User: The target is the phosphomevalonate dehydratase small subunit-like domain-containing protein from Bacillota.

Target sequence: MEKITVKCKTAVYGNVRAELLWANEPMSFWGTVDPRSGVIRDNRHSLYQKNMSGKVLAFTTPKGSSGTGLIILEQIRIGCAPAAIINLRSDPVVLTGPIIAKRFYNVDIPVVNISEEDYAKLEGAKEVEFFADRDEIHVYY

Starting binder sequence: GPPWEPALQVQRKQLRNLLIELKIAVRVKVRQLRKAGNKKAKDVVMDEFNDVMALLREVFLASAKAHGIPKDVAEREIDKVKARVEAVIRSQ

Here is the predicted structure of the unmutated complex.
Amino acid sequence: MEKITVKCKTAVYGNVRAELLWANEPMSFWGTVDPRSGVIRDNRHSLYQKNMSGKVLAFTTPKGSSGTGLIILEQIRIGCAPAAIINLRSDPVVLTGPIIAKRFYNVDIPVVNISEEDYAKLEGAKEVEFFADRDEIHVYY
Amino acid sequence: GPPWEPALQVQRKQLRNLLIELKIAVRVKVRQLRKAGNKKAKDVVMDEFNDVMALLREVFLASAKAHGIPKDVAEREIDKVKARVEAVIRSQ
């Protein structure tokens, strides 16, 4: 696999390497994601019917619902959460679940923010690797 | 009302959801520590909660600032969540 290194701002640290699900659009979790499986049910989303469980989920920004944190935490409890999250900006909607999970459920779900320029480079990538001790990700093609 | 009121209502909904999840998490952790024989389970969970809450406070205040919500208004809402979860831990 070819590899590039991308600098990031890390909101939640962790060591993860997993398959990438990449979308060039926002994501809403409430009403869109089935929390019992991790399947994306919105037929207008580019990741429709894809399963995020155990994968790196990339989207540009969270969309809409105040219930996104609830969905992510339910996925964590069931065991179908994404392995990690990449987006352009941190916000409470995405961050509450991973923050709580780290301390209370002993689960690391890294959350990183990268530039729009670097985000576009992820198109076509196979896997992404995250690190507990540095602010960079490794992107594998 | 003030121009930031719609953003405050969104943040209040987020904080209500956070409260639900924190109550679950602290209760689960106290039970787990007690099953493992930890005689200081409530103290351990209170310390872990304080660390988590410090991070969450930073996240929510940054979001409030970005949406023009006055700091004192946002702090009151966040402090309500903190106090309610502290009460749950103490009641265990």

Every structure discussed here, and every gain, loss or lack of change in binding, is a computational estimate rather than a measurement.

What happens when the binder takes K29F and D51Q?

Reply: Predicted binding is much weaker than for the starting design. There, binder K29 rests against target F104, and binder D51 forms a salt bridge with target R103. Glutamine lacks the charge for that bridge, and a rigid ring may fit less easily than a flexible lysine. The variant has no reliable bound structure, so both explanations are inferences.

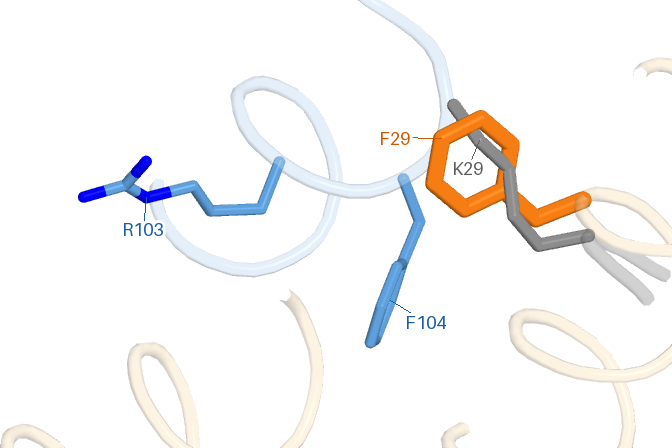
K29F beside target R103 and F104, with the old side chain in gray, the new one in orange and target residues in blue. These views use one predicted model apiece and draw its polar contacts as dashes; the text goes by what most predictions agree on, which may be fewer bonds.

User: What about L56H with V59L?

Reply: These mutations are predicted to weaken binding. Binder H56 gains a hydrogen bond to target T96 but gives up leucine's contact with target I99, while binder L59 keeps target P92 and loses L95. Binder F60 also comes away from target P92 and T96. The new polar bond probably cannot repay the lost nonpolar packing.

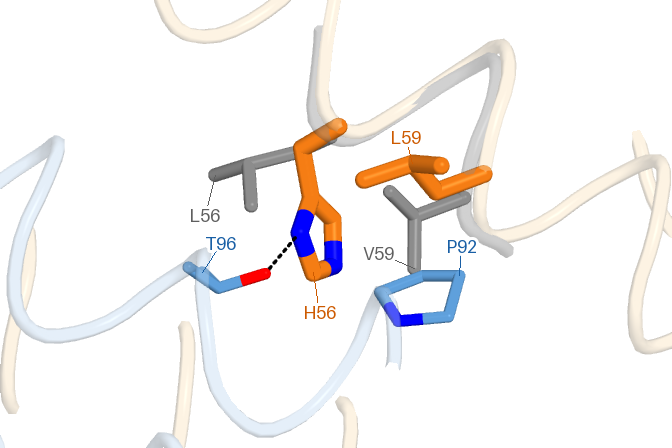
L56H and V59L near target P92 and T96, with the old binder overlaid on the new pose.

User: How does the binder fare with I24V and L56A?

Reply: It is far less likely to bind, by the model, and finds no convincing position on the target. Binder I24 only grazes target R77 and Y105, whereas binder L56 sits against target T96 and I99. Alanine would plausibly leave a gap there, though the two mutations are not separated.

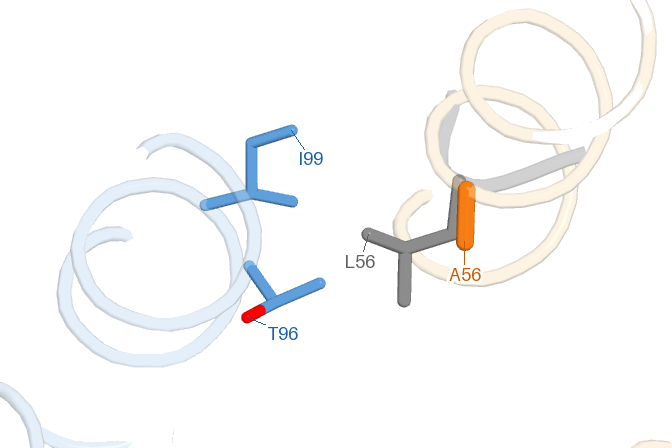
L56A by target T96 and I99, with the variant overlaid on the earlier pose.

User: And A25W together with V26L?

Reply: Predicted binding is much weaker. Binder A25 and V26, neighbours on the first helix, both lie against target F104. Enlarging both probably crowds a place where the helix passes close to the target, but there is no dependable pose to confirm a clash.

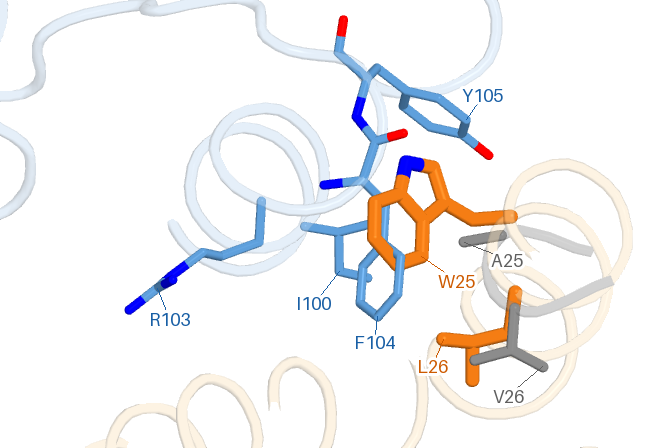
A25W and V26L overlaid on the earlier pose, with target I100, R103, F104 and Y105.

User: What do E21W and V45W do?

Reply: They are predicted to weaken binding greatly, leaving the binder's placement uncertain. Binder E21 lies along target L70 and L73 and pairs its charge with target R77, while binder V45 merely brushes target F104. Tryptophan cannot make that salt bridge, and its bulk may be hard to house at either position.

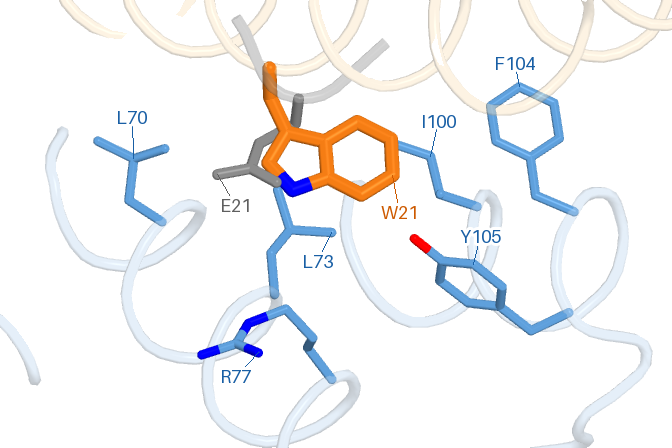
E21W among target L70, L73, R77, I100, F104 and Y105.

User: Suppose the mutations are E21D and K29L.

Reply: That variant is much less likely to bind, by the model, and yields no trustworthy complex. Aspartate keeps the charge of binder E21 but is a carbon shorter, so it may fall short of target L70, L73 and R77. Branched leucine may also sit differently from binder K29 on target F104.

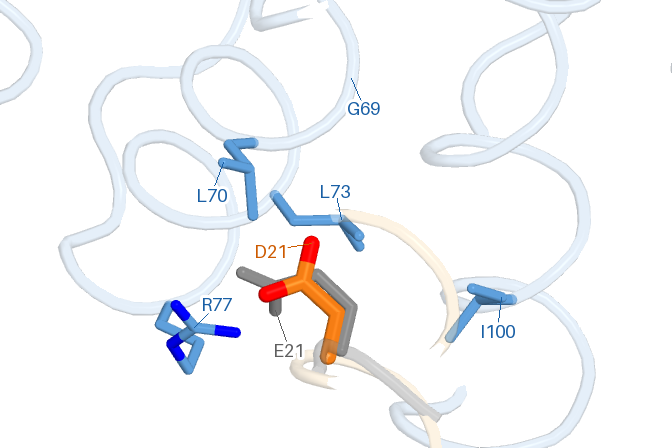
E21D overlaid on the earlier pose, near target G69, L70, L73, R77 and I100.

User: What comes of L22K and V59A?

Reply: Predicted binding is far weaker, so the starting design remains the current lead. Binder L22 normally meets target I100, and binder V59 covers target P92 and L95. The variant's contacts cannot be read with confidence, but adding a charge at one hydrophobic patch and trimming the cover from another are both likely costs.

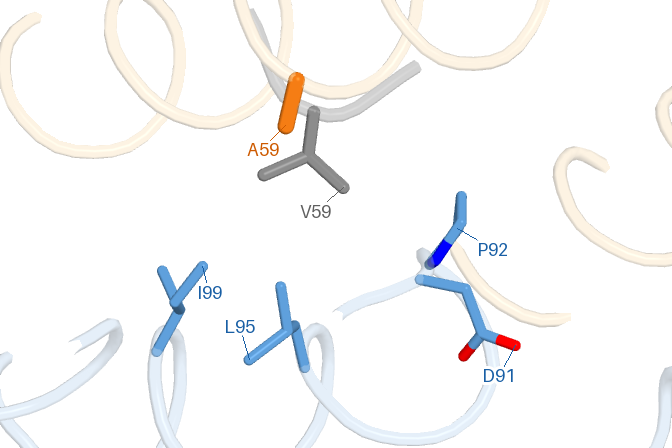
V59A overlaid on the earlier pose, with target D91, P92, L95 and I99.

User: How about K13E with E48I?

Reply: Predicted binding is stronger, and this variant becomes the current lead. On the first helix, binder E13 keeps lysine's contact with target S66 and adds a hydrogen bond to it. On the second, binder I48 trades glutamate's salt bridge with target R103 for packing against that residue, and still touches target F104. Isoleucine may suit the nonpolar surface formed by the arginine's stem and the phenyl ring. Either mutation could account for the gain.

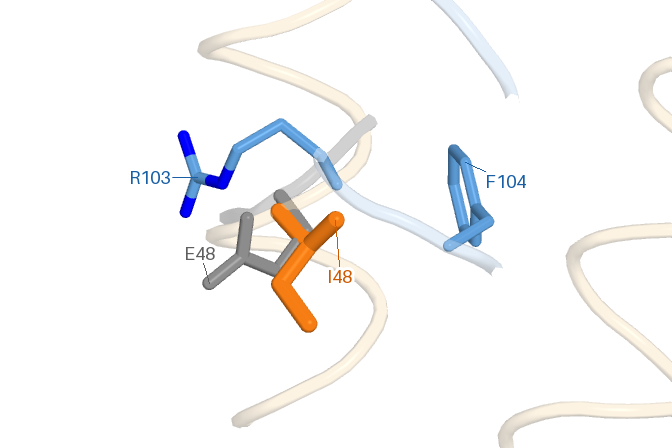
E48I beside target R103 and F104.

User: On that lead, what is the effect of A25N and D51Y?

Reply: The pair is predicted to weaken binding sharply, and no credible bound arrangement emerges. Binder A25 is tucked against target F104 and Y105, where a larger, polar asparagine may fit poorly. Tyrosine at binder position 51 removes the charge that pairs with target R103, as D51Q does.

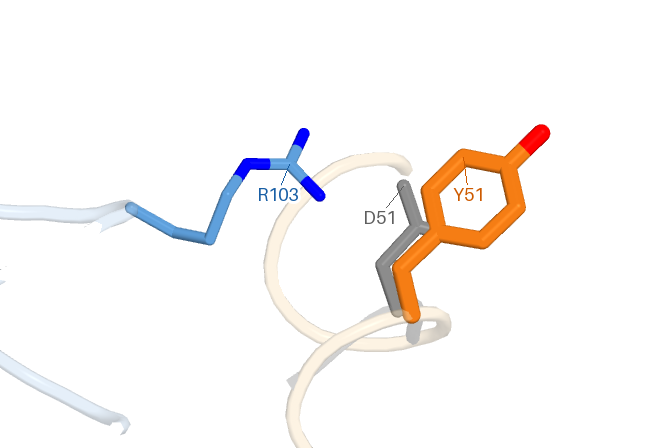
D51Y next to target R103, with the variant overlaid on the earlier pose.

User: And Q14I plus K29S?

Reply: By the model, this variant is much less likely to bind. Binder Q14 touches target S66 and V93, but isoleucine keeps only V93. Binder S29 hardly reaches target F104, and binder L55 loses target I99. Lysine's long carbon chain may be useful packing material that serine cannot supply.

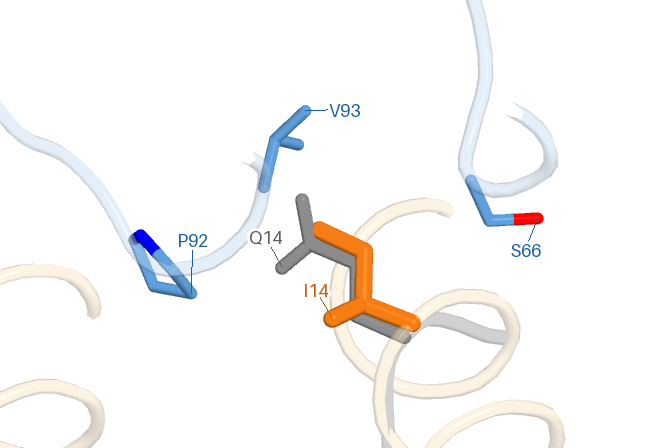
Q14I near target S66, P92 and V93.

User: What happens with E13R and L22M?

Reply: Predicted binding is about the same, and the current lead stays. Binder R13 touches target S66 without glutamate's hydrogen bond, while binder M22 keeps target I100 and extends to F104. Elsewhere, losses include a hydrogen bond from binder N17 to target S66. The gains and losses may simply cancel.

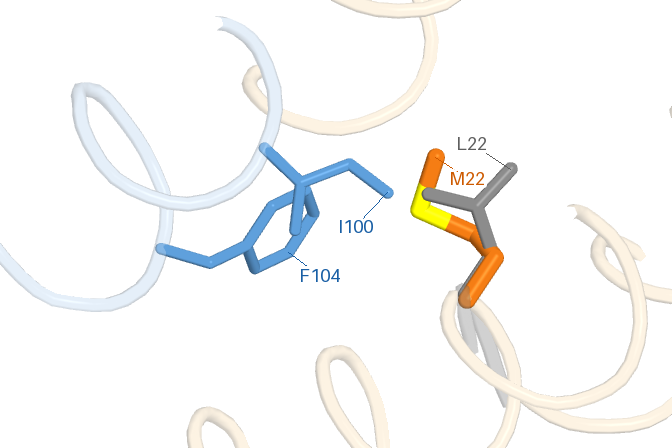
L22M beside target I100 and F104.

User: What about Q14R and D51E?

Reply: They are predicted to weaken binding substantially. The local contacts explain little: binder R14 still meets target S66 and V93, and binder E51 keeps the salt bridge to target R103, though not the packing. However, binder L18 loses target T96, and binder F60 loses target P92 and T96. The longer side chains may disturb how both helices settle.

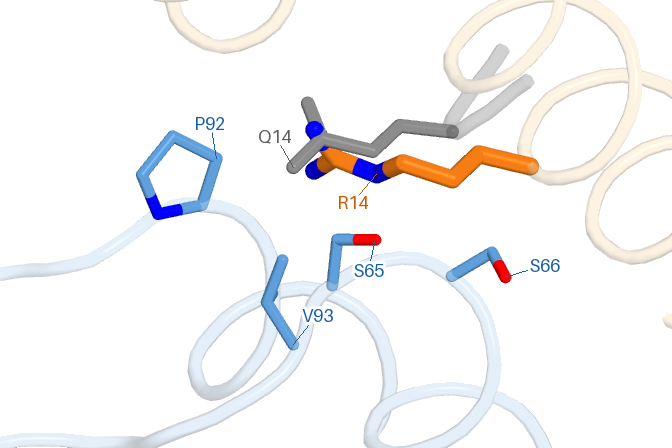
Q14R with target S65, S66, P92 and V93.

User: How do V28Y and L55Q compare with the current lead?

Reply: This variant is more likely to bind, by the model, and both mutations are carried forward. Binder V28 has no consistent target contact, whereas tyrosine reaches target Y105. Binder Q55 lies against target I99, as leucine does. Binder I20 now meets target L70, and binder E21 touches target G69 and hydrogen-bonds to T96, although binder D51 stops packing against target R103. The aromatic contact plausibly widens the interface, but neither mutation is assessed alone.

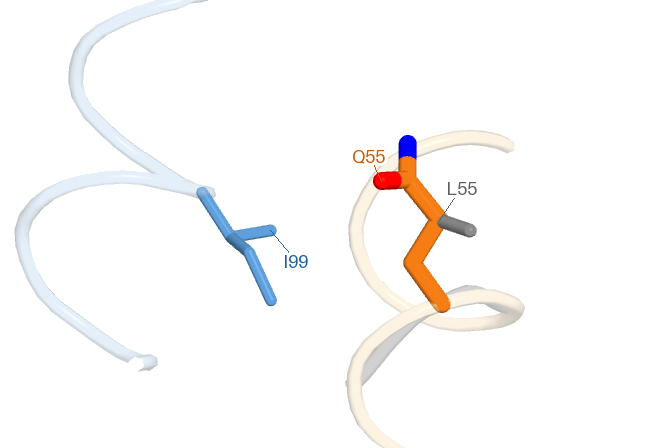
L55Q beside target I99.

User: From there, what do E21M and I24G do?

Reply: They leave predicted binding essentially unchanged and are not kept. Like glutamate, binder M21 touches target G69, L70, L73 and I100, and it replaces the hydrogen bond to target T96 with packing. This suggests that length and fit matter more here than charge. Binder position 24 only skims the target with either residue.

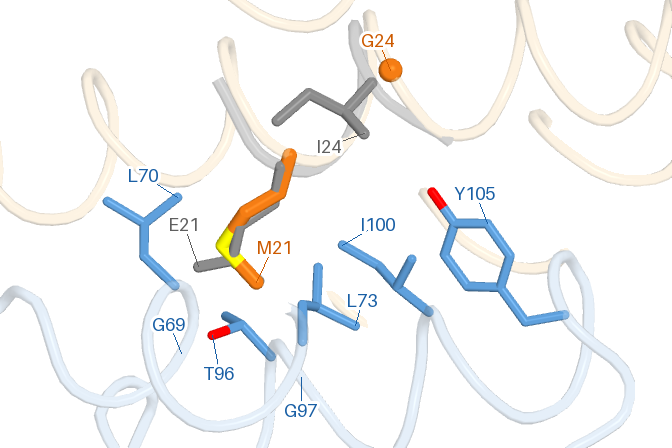
E21M and I24G with target G69, L70, L73, T96, I100 and Y105.

User: And A25Y with F49M?

Reply: Predicted binding is much weaker. Binder Y25 leaves alanine's place by target F104 and Y105 for target L70, L73 and I100. Binder N17 loses its hydrogen bond to the backbone of target S66, and binder I20 loses target L70, suggesting that the ring displaces the first helix. Binder position 49 gives up only a glancing contact with target F104.

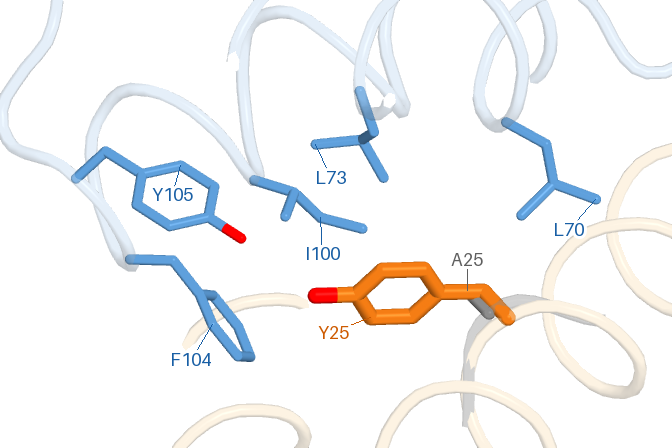
A25Y among target L70, L73, I100, F104 and Y105, with the old binder overlaid on the new pose.

User: What is the result of L18E and L56V?

Reply: The variant is less likely to bind, by the model. Binder E18 stays against target T96 and adds a hydrogen bond to it, while binder E21 loses its own bond to that threonine and pairs with target R77. The shorter binder V56 keeps target T96 but misses I99. As with L56H, lost packing may outweigh a new polar contact.

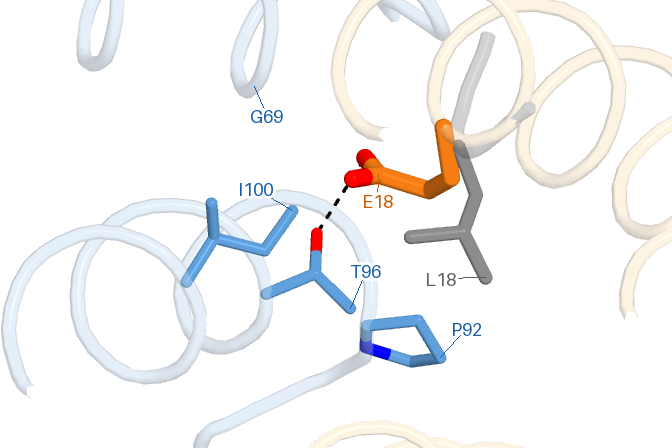
L18E near target G69, P92, T96 and I100.

User: What if the binder carries K29M and V59W?

Reply: Those mutations are predicted to weaken binding greatly, and the binder shifts on the target. Binder M29 touches target I100 as well as F104. Binder W59 keeps target L95 but leaves P92 for target K9 and A11. Binder Q14 loses target V93, and binder N17 loses target L70 and its bond to the S66 backbone. Tryptophan is possibly too large for valine's place.

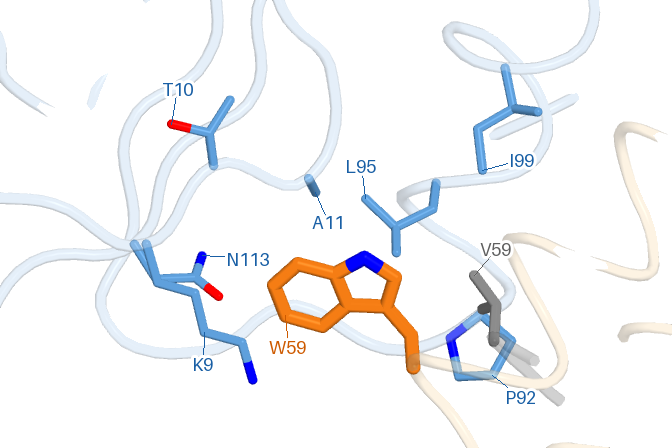
V59W with target K9, A11, P92, L95 and I99.

User: How about E21Q and V59L?

Reply: Predicted binding is weaker, for reasons the contacts do not reveal. Binder Q21 retains target G69, L70, L73 and I100 and the hydrogen bond to T96, and binder L59 still covers target P92 and L95. Both variants containing V59L fare worse, which hints at a preference for valine, though each has a second mutation.

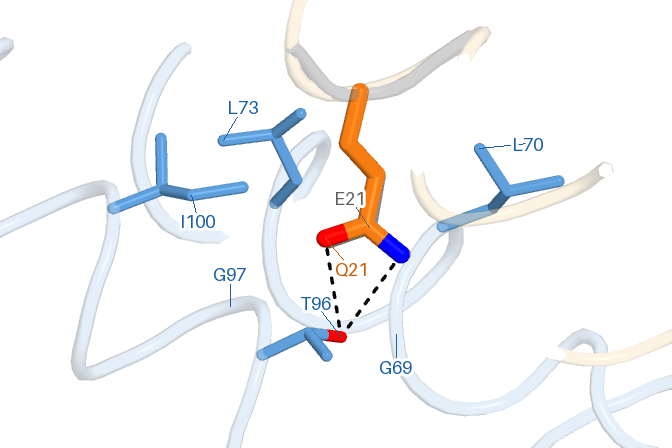
E21Q among target G69, L70, L73, T96 and I100.

User: Which design ranks highest overall?

Reply: It is the current lead, carrying K13E, V28Y, E48I and L55Q. Its predicted binding is much stronger than the starting design's, and its interface is modelled with confidence.

Final binder sequence: GPPWEPALQVQREQLRNLLIELKIAVRYKVRQLRKAGNKKAKDVVMDIFNDVMAQLREVFLASAKAHGIPKDVAEREIDKVKARVEAVIRSQ

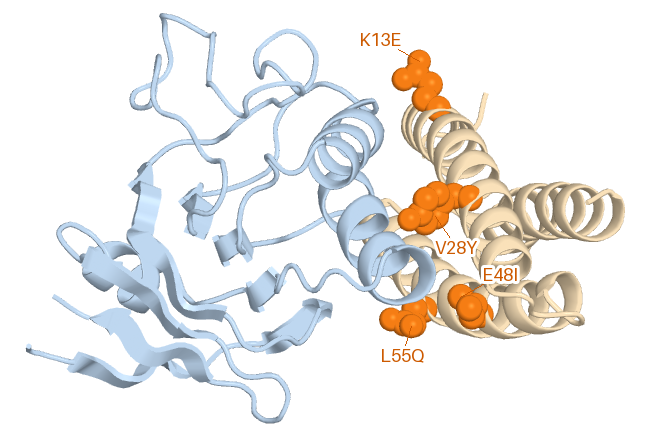
The whole final complex, with the target in pale blue, the binder in pale orange and side chains that differ from the start as orange spheres.

User: So what does this target want from a binder?

Reply: The predictions favor two helices fitted closely over a largely nonpolar surface, although paired mutations make each single-position preference an inference. On the first helix, binder E13, Q14 and N17 provide polar side chains around target S66 and V93, with N17 hydrogen-bonding to the serine. Binder positions 18 and 22 suit medium hydrophobic residues against target T96 and I100. Binder position 21 accepts glutamate or methionine along target L70 and L73. Around target F104 and Y105, the favored binder residues are a small A25, a compact V26, an aromatic Y28 and a long K29.

On the second helix, the predictions favor nonpolar binder I48 and V52 against target R103 and F104, with binder D51 supplying the salt bridge. Binder position 55 tolerates glutamine beside target I99, while binder L56, V59 and F60 cover target P92, L95, T96 and I99.

They disfavor enlarging binder positions 25 or 59, shortening 29 or 56, replacing Q14 or D51, and giving up hydrophobic packing for a hydrogen bond to target T96.